# Designing a nanobody against a Colwelliaceae enoyl-CoA hydratase

The target was enoyl-CoA hydratase from Colwelliaceae: MSEKLVVGAKASLKKSFSDQDVRKFAEVSEDANPIHLDEAAASESIFKQRVVHGALVSSLFSAILGCDLPGQGTIFLGQTVSFKAPVFLNEEIEASVEVMSIHPKRAIVTFKLLALNPQGKVVIEGEAKVMALKHLI

The starting nanobody, numbered sequentially along its chain: QVQLVESGGGLVRPGGSLRLSCAASGSLSRFDIVGWYRQAPGKQRELVARISKDGSTEYADSVKGRFTISRDNAKNAVYLQMNSLKPEDTAVYYCNAETGGRRSLSYWGQGTQVTVSS

Predicted structure:
């Protein structure tokens, strides 16, 4: 069976973020900005409701890279992300990673990052670089 | 782990027919969506046809009415019947399968060449 990475391979994860999720992330990250936690404060913002931390949404890419594609043993080298739209509580986000290039000698793999809301609108786009296990190259 | 192996490609005259097969080494029933893509030299890989578990199909406009996708979970196979072939259908044809659901993985075959020429 082939277990080699190929360009175009893709993995995704669908997740919504509850009030409890956001509060737990605020505790762990120390990002307690009222726009995420306080309905009254958020209603006065340009978004008119609470929004999920951008960093919490982007953490889905780490989950996919480390668990699914390339999976266990992957070393996360870096990423860039651009936040294109707000994410609201309980909104199902589909995060995906796609292999764009593979450096065979260095085992460095470049991924396209994308996160979509239920209407198909891009909320995050970006790129990640990882070092994959050599047997995957 | 799943391997996808395409077969059935070859050389055919315009107006002819070919049937592509994609064999899965694991259970095909685990995949929500299976499909065929193609890539001509110098062009991007494009969707040709896909079929969901529930039997729903989607076809590229350029192949509607000429190509038919089917899946046979008992045989662990996906088929693409290609009729009324044209020179512009010349490409490497790739099988693709997506597990779907909350955590989805996508797998690709190695491709099979289809050439339509006089």

All structures and binding outcomes here were predicted by computation, and none was measured.

## 1. Positions 105 and 106

The first mutant combined p.Leu105Phe and p.Ser106Gly in the binder's CDR3 loop. Leu105 had rested against target Ala11 and Asp68, while Ser106 hydrogen-bonded backbone to backbone with target Lys10.

The pair was computed to bind much more tightly and became the current lead. The pose shifted: Phe105 met target Leu69, a suitable hydrophobic partner, and Gly106 kept the backbone bond. In the binder's framework, Gln1 gained a hydrogen bond to target Glu3, Gln44 reached target Val122, and Arg45 formed a salt bridge with target Glu98. Either change could have driven the shift.

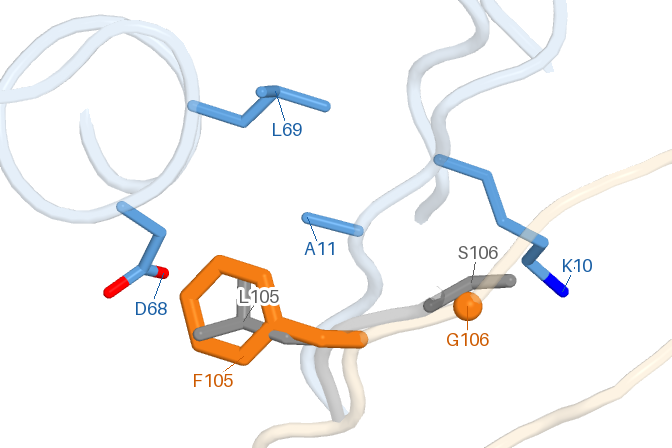
Changes p.Leu105Phe and p.Ser106Gly beside target Lys10, Ala11, Asp68 and Leu69, with old side chains gray, new ones orange and target residues blue. The close-ups each come from a single predicted structure, whose polar contacts are dashed; the description keeps to bonds found in a majority of the models.

## 2. Positions 30 and 105

Next came p.Arg30Tyr in CDR1 and p.Phe105Glu, replacing a salt bridge partner of target Glu3 and the ring against target Leu69.

Predicted binding was severely impaired, and no reliable pose emerged. Glutamate probably suited neither the nonpolar Leu69 nor its acidic neighbor Asp68, although this pair could not separate the changes.

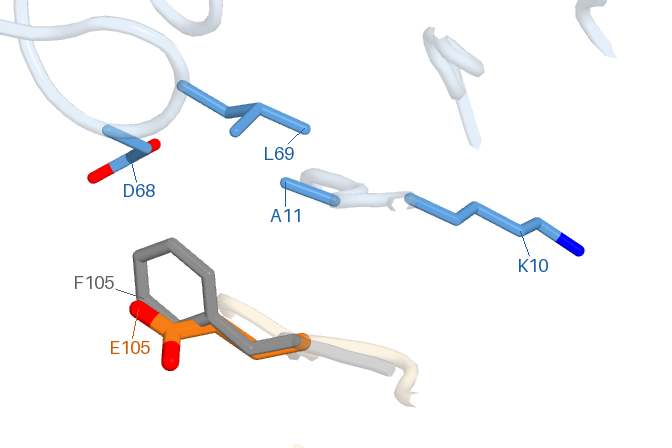
Change p.Phe105Glu with target Lys10, Ala11, Asp68 and Leu69.

## 3. Positions 34 and 106

This mutant carried p.Val34Ala, at a CDR1 site without lasting target contact, and p.Gly106Ser, where the backbone bonded to target Lys10.

The binder was now expected to bind far less readily. Ser106 kept the bond and pressed against Lys10, but binder Gln44 and Arg45 lost their partners. The added side chain may have displaced the framework, or Ala34 may have disturbed the fold.

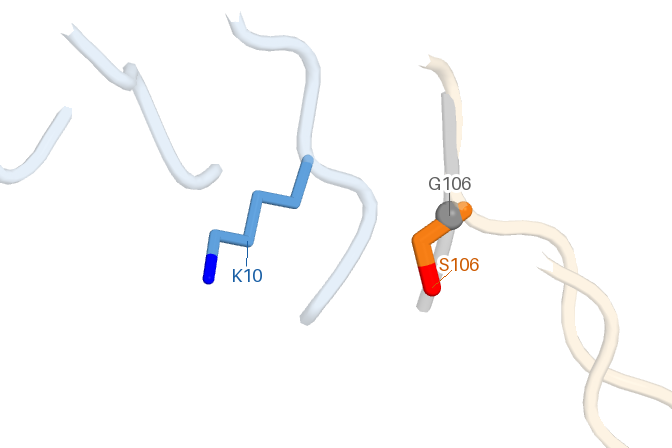
Change p.Gly106Ser with target Lys10.

## 4. Positions 102 and 103

The changes p.Arg102Ser and p.Arg103Phe replaced CDR3 arginines that both lay against target Leu13. Arg102 also shared a backbone bond with target Lys14, and Arg103 formed a salt bridge with Asp68 on a target helix.

Together they made modelled binding much worse, and the binder could not be placed with confidence. Arginine's long stem and charged tip probably suited this mixed nonpolar and acidic patch.

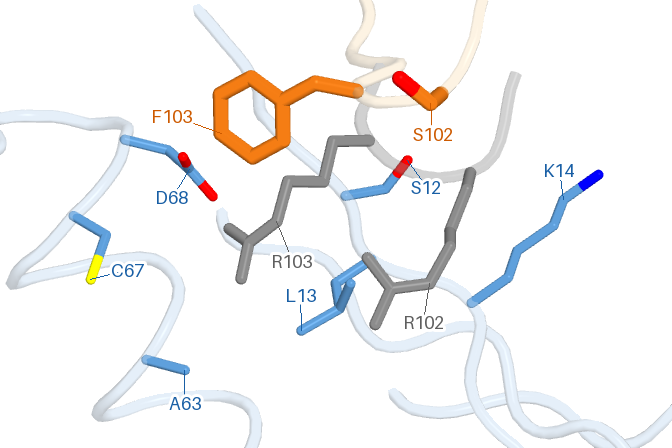
Changes p.Arg102Ser and p.Arg103Phe, laid onto the earlier design's pose, with target Leu13, Lys14 and Asp68.

## 5. Position 98

The change p.Glu98Gly removed a CDR3 side chain that paired with target Lys10 but also lay near the like-charged target Glu94.

This mutant was predicted to bind less strongly. Gly98 held no lasting contact, and binder Gln1 lost its bond to target Glu3, despite new hydrogen bonds elsewhere. The attraction to Lys10 had apparently outweighed the repulsion, though glycine may also have loosened the loop.

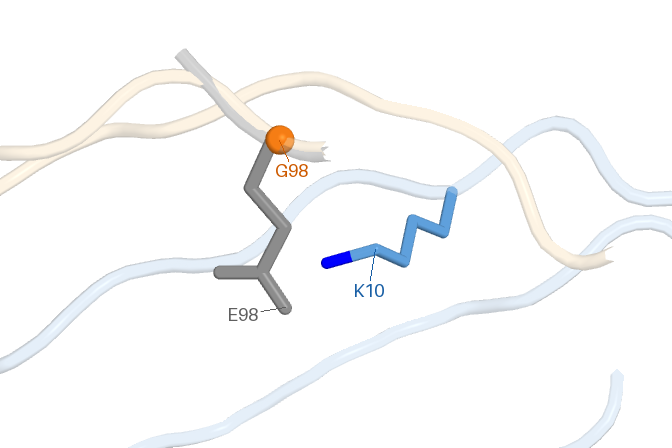
Change p.Glu98Gly with target Lys10.

## 6. Positions 98 and 102

Here p.Glu98Trp accompanied p.Arg102Val, replacing the binder's acidic partner for target Lys10 and an arginine that touched target Leu13 and Lys14.

Much weaker binding was computed, with no dependable pose. Tryptophan could not supply the negative charge, and valine was short and branched, so either might have been responsible.

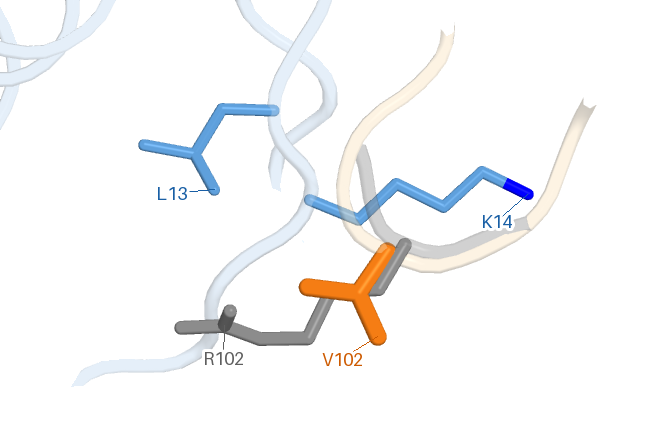
Change p.Arg102Val with target Leu13 and Lys14.

## 7. Position 53

The change p.Lys53Ser altered a CDR2 residue that had no persistent contact with the target.

Predicted binding improved, making this mutant the current lead. Ser53 also stayed clear of the target, while binder Gln44 gained a hydrogen bond to target Glu125. The contacts did not explain how so remote a change helped.

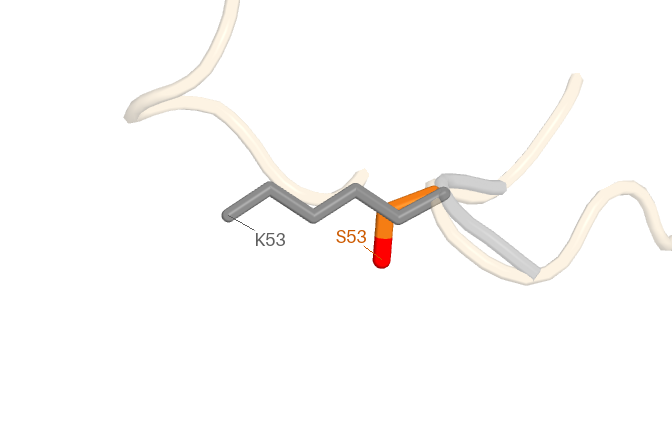
Change p.Lys53Ser, with no target residue near enough to draw.

## 8. Position 30

Now p.Arg30Tyr was tried alone, replacing the arginine paired with Glu3 in a target loop.

The binder was expected to bind about as before, and the change was not kept. Tyr30 made no lasting contact, so the salt bridge seemed dispensable. That pointed to Glu105 as the main problem in mutant 2.

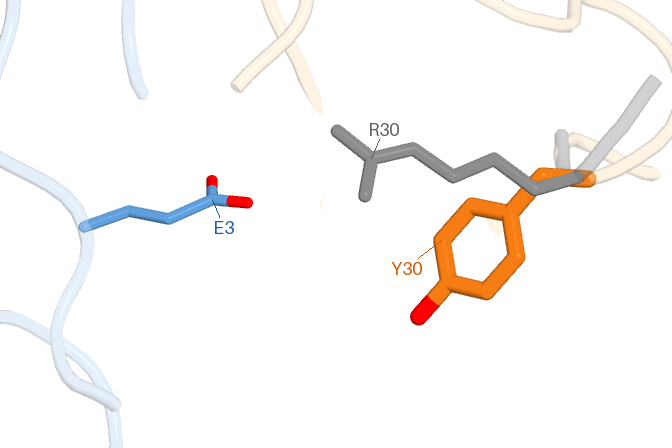
Change p.Arg30Tyr with target Glu3.

## 9. Position 30

The change p.Arg30Ile replaced the same partner of target Glu3 with a branched hydrophobic residue.

It made little difference to modelled binding, and the current lead stood. Ile30 had no regular partner, while binder Glu98 settled against target Lys10. Again, the bridge to Glu3 appeared to contribute little.

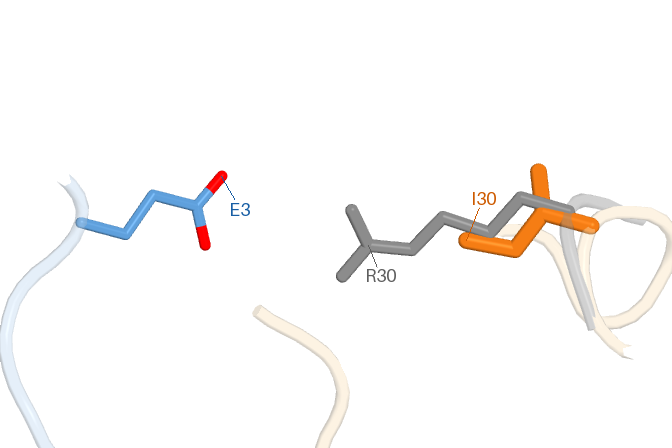
Change p.Arg30Ile with target Glu3.

## 10. Positions 96 and 98

This mutant joined p.Asn96Asp and p.Glu98Asp in CDR3. Asn96 had only grazed target Lys10, whereas binder Glu98 paired with it while lying near target Glu94.

The mutant was predicted to bind more strongly and became the current lead. Both aspartates formed salt bridges with Lys10, the close approach to Glu94 disappeared, and binder Ser104 gained a hydrogen bond to target Ser12. Short acids plausibly concentrated charge around the lysine with less repulsion, although neither change was tested alone.

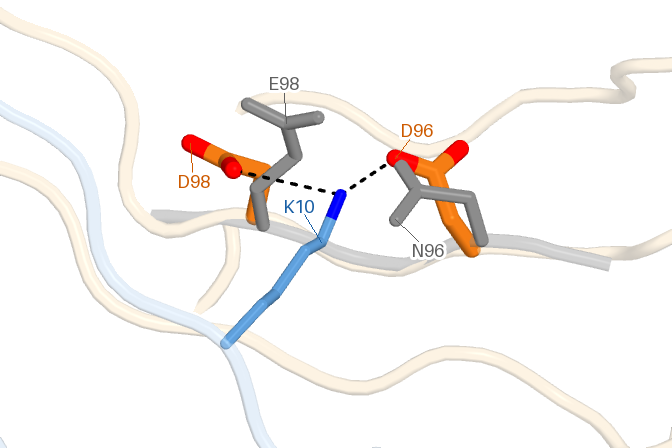
Changes p.Asn96Asp and p.Glu98Asp with target Lys10.

## 11. Position 104

The change p.Ser104Tyr enlarged a CDR3 residue that hydrogen-bonded to Ser12 on a target strand, including a backbone pairing.

Weaker binding was computed for it. Tyr104 kept those bonds, lay against Ser12 and Glu94 of the target, and hydrogen-bonded to the latter. The extra contacts did not explain the loss, but serine may have fitted the strand pairing more comfortably.

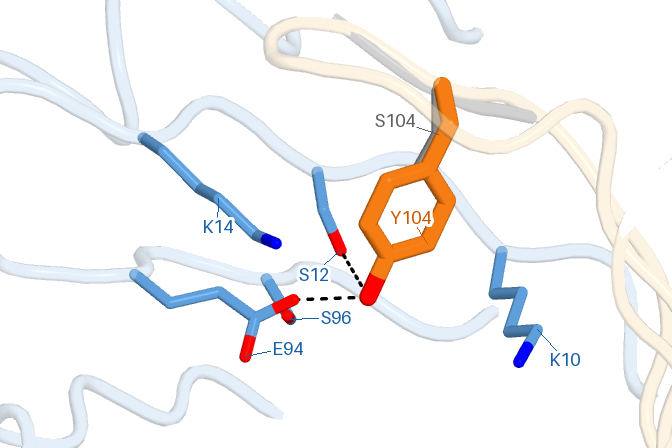
Change p.Ser104Tyr with target Lys10, Ser12, Lys14 and Glu94.

## 12. Positions 105 and 106

The changes p.Phe105Leu and p.Gly106Ser restored the starting residues where the binder met target Leu69 and the backbone of Lys10.

Predicted binding was greatly impaired. Leu105 returned to target Ala11 and Ser106 kept the backbone bond, but the salt bridges from binder Arg45 and Asp96 vanished. Phe105 and Gly106 together apparently supported a pose that served other residues too.

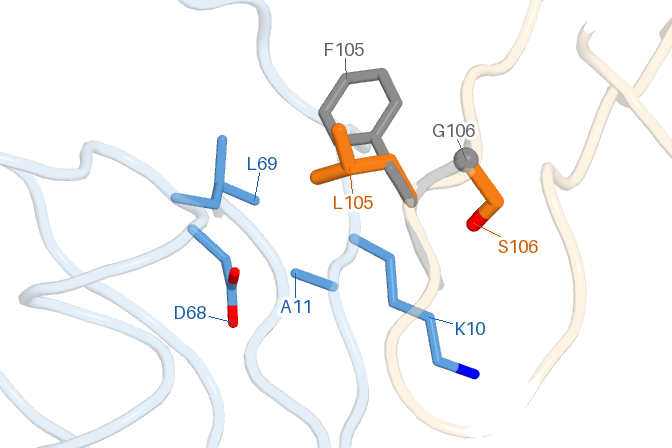
Changes p.Phe105Leu and p.Gly106Ser with target Lys10, Ala11, Asp68 and Leu69.

## 13. Positions 104 and 107

This mutant paired p.Ser104Lys with p.Tyr107Ile in CDR3. Ser104 had bonded to target Ser12, while Tyr107 hydrogen-bonded to target Glu3 and covered Val6 and Ala9.

The binder was now expected to bind far less readily. Lys104 kept only the backbone bond to Ser12 and paired with target Glu94, but approached the positive target Lys14. Ile107 touched target Gly8 and Ala9, losing Glu3 and Val6. Repulsion and the missing phenol ring could both have contributed.

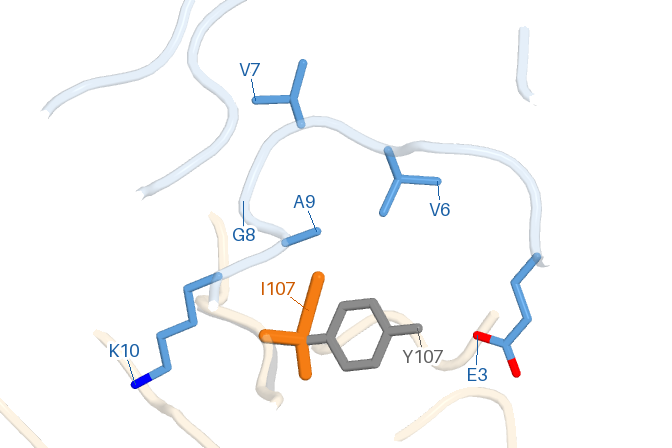
Change p.Tyr107Ile with target Glu3, Val6, Gly8 and Ala9.

## 14. Positions 96 and 106

Next, p.Asp96Asn and p.Gly106Ser altered a salt bridge partner and a backbone partner of target Lys10.

They made modelled binding much worse. Asn96 lost contact, Ser106 leaned on Lys10, and the salt bridges from binder Asp98 and Arg45 also broke. Arg45 had now lost its bridge in every mutant restoring Ser106, which implicated serine without isolating it.

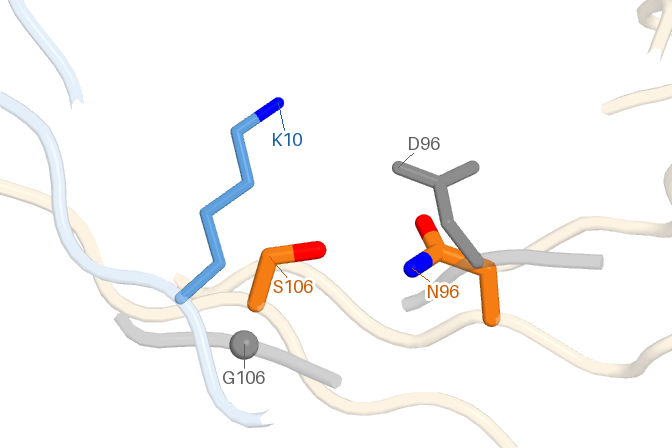
Changes p.Asp96Asn and p.Gly106Ser with target Lys10.

## 15. Positions 30 and 104

Here p.Arg30Tyr accompanied p.Ser104Gln, replacing the binder's partners for target Glu3 and Ser12.

This mutant was predicted to bind far less strongly. Tyr30 made no lasting contact, while Gln104 kept the bonds to Ser12 and added one to target Glu94. Since Tyr30 had been tolerated in an earlier lead, glutamine was the likelier cause, though its contacts showed no obvious defect.

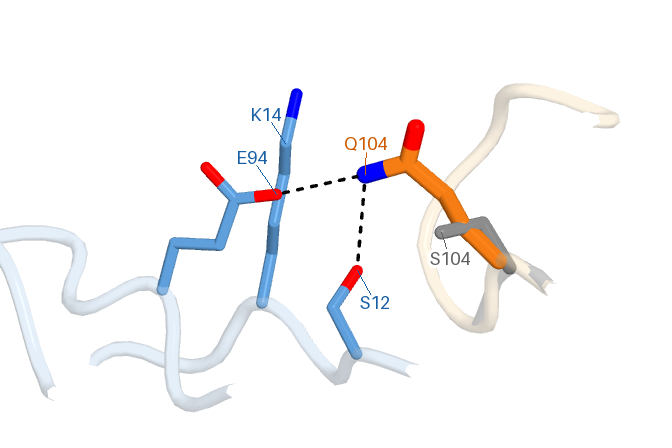
Change p.Ser104Gln with target Ser12, Lys14 and Glu94.

## 16. Positions 97 and 101

The CDR3 changes p.Ala97Pro and p.Gly101Leu replaced small residues that only brushed target Lys10 and Lys14, respectively.

Far weaker binding was computed, and no convincing pose was found. Proline restricts the backbone and leucine lacks glycine's freedom, so either may have distorted the loop.

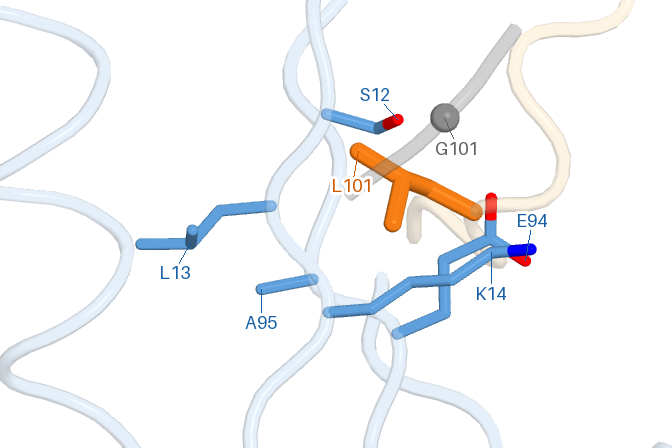
Change p.Gly101Leu with target Ser12, Leu13, Lys14 and Glu94.

## 17. Position 97

The change p.Ala97Gln put a longer, polar side chain where binder alanine had scarcely reached target Lys10.

Predicted binding was severely impaired, again without a reliable pose. Alanine's slight contact could not explain this, so it may instead have supported the shape of CDR3.

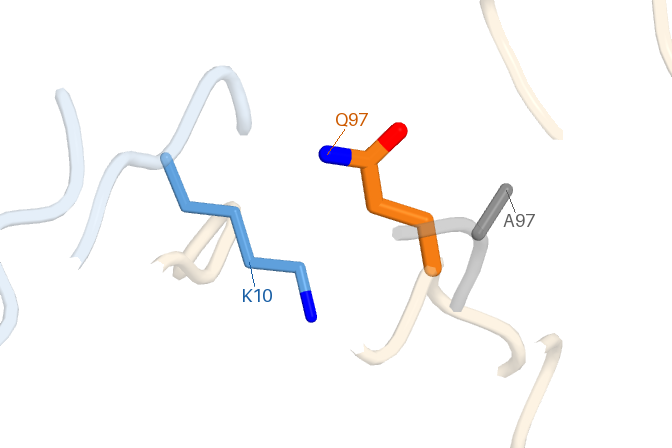
Change p.Ala97Gln, laid onto the earlier design's pose, with target Lys10.

## What the predictions favored

The best design was mutant 10, which carried p.Lys53Ser, p.Asn96Asp, p.Glu98Asp, p.Leu105Phe and p.Ser106Gly. It had a confidently modelled interface and was predicted to bind far better than the starting nanobody.

Its sequence was: QVQLVESGGGLVRPGGSLRLSCAASGSLSRFDIVGWYRQAPGKQRELVARISSDGSTEYADSVKGRFTISRDNAKNAVYLQMNSLKPEDTAVYYCDADTGGRRSFGYWGQGTQVTVSS

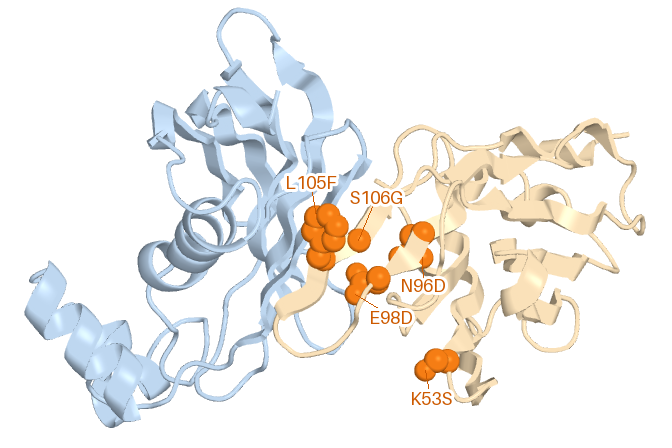
The whole final complex, with the target pale blue, the binder pale orange and side chains that differ from the start as orange spheres.

The predictions favored a CDR3 running along the target's Gly8 to Lys14 strand, held by backbone bonds from binder Arg102, Ser104, Gly106 and the adjoining framework Trp108. Around this pairing, they favored aspartates at 96 and 98 for target Lys10, Arg103 for target Leu13 and Asp68, Phe105 for target Leu69, and Tyr107 for target Glu3, Val6 and Ala9. Several of these preferences rested on paired changes. Framework Gln44 and Arg45 extended the interface to target Val122 and Glu98, while Ser53 helped for unclear reasons and position 30 was tolerant.

The predictions argued against removing the acid at binder position 98, enlarging Ser104 or replacing Ala97. Less certainly, they disfavored an acid at 105, serine at 106 and replacing Gly101 or the arginines at 102 and 103. Keeping the strand pairing and its surrounding salt bridges appeared to matter more than adding contacts.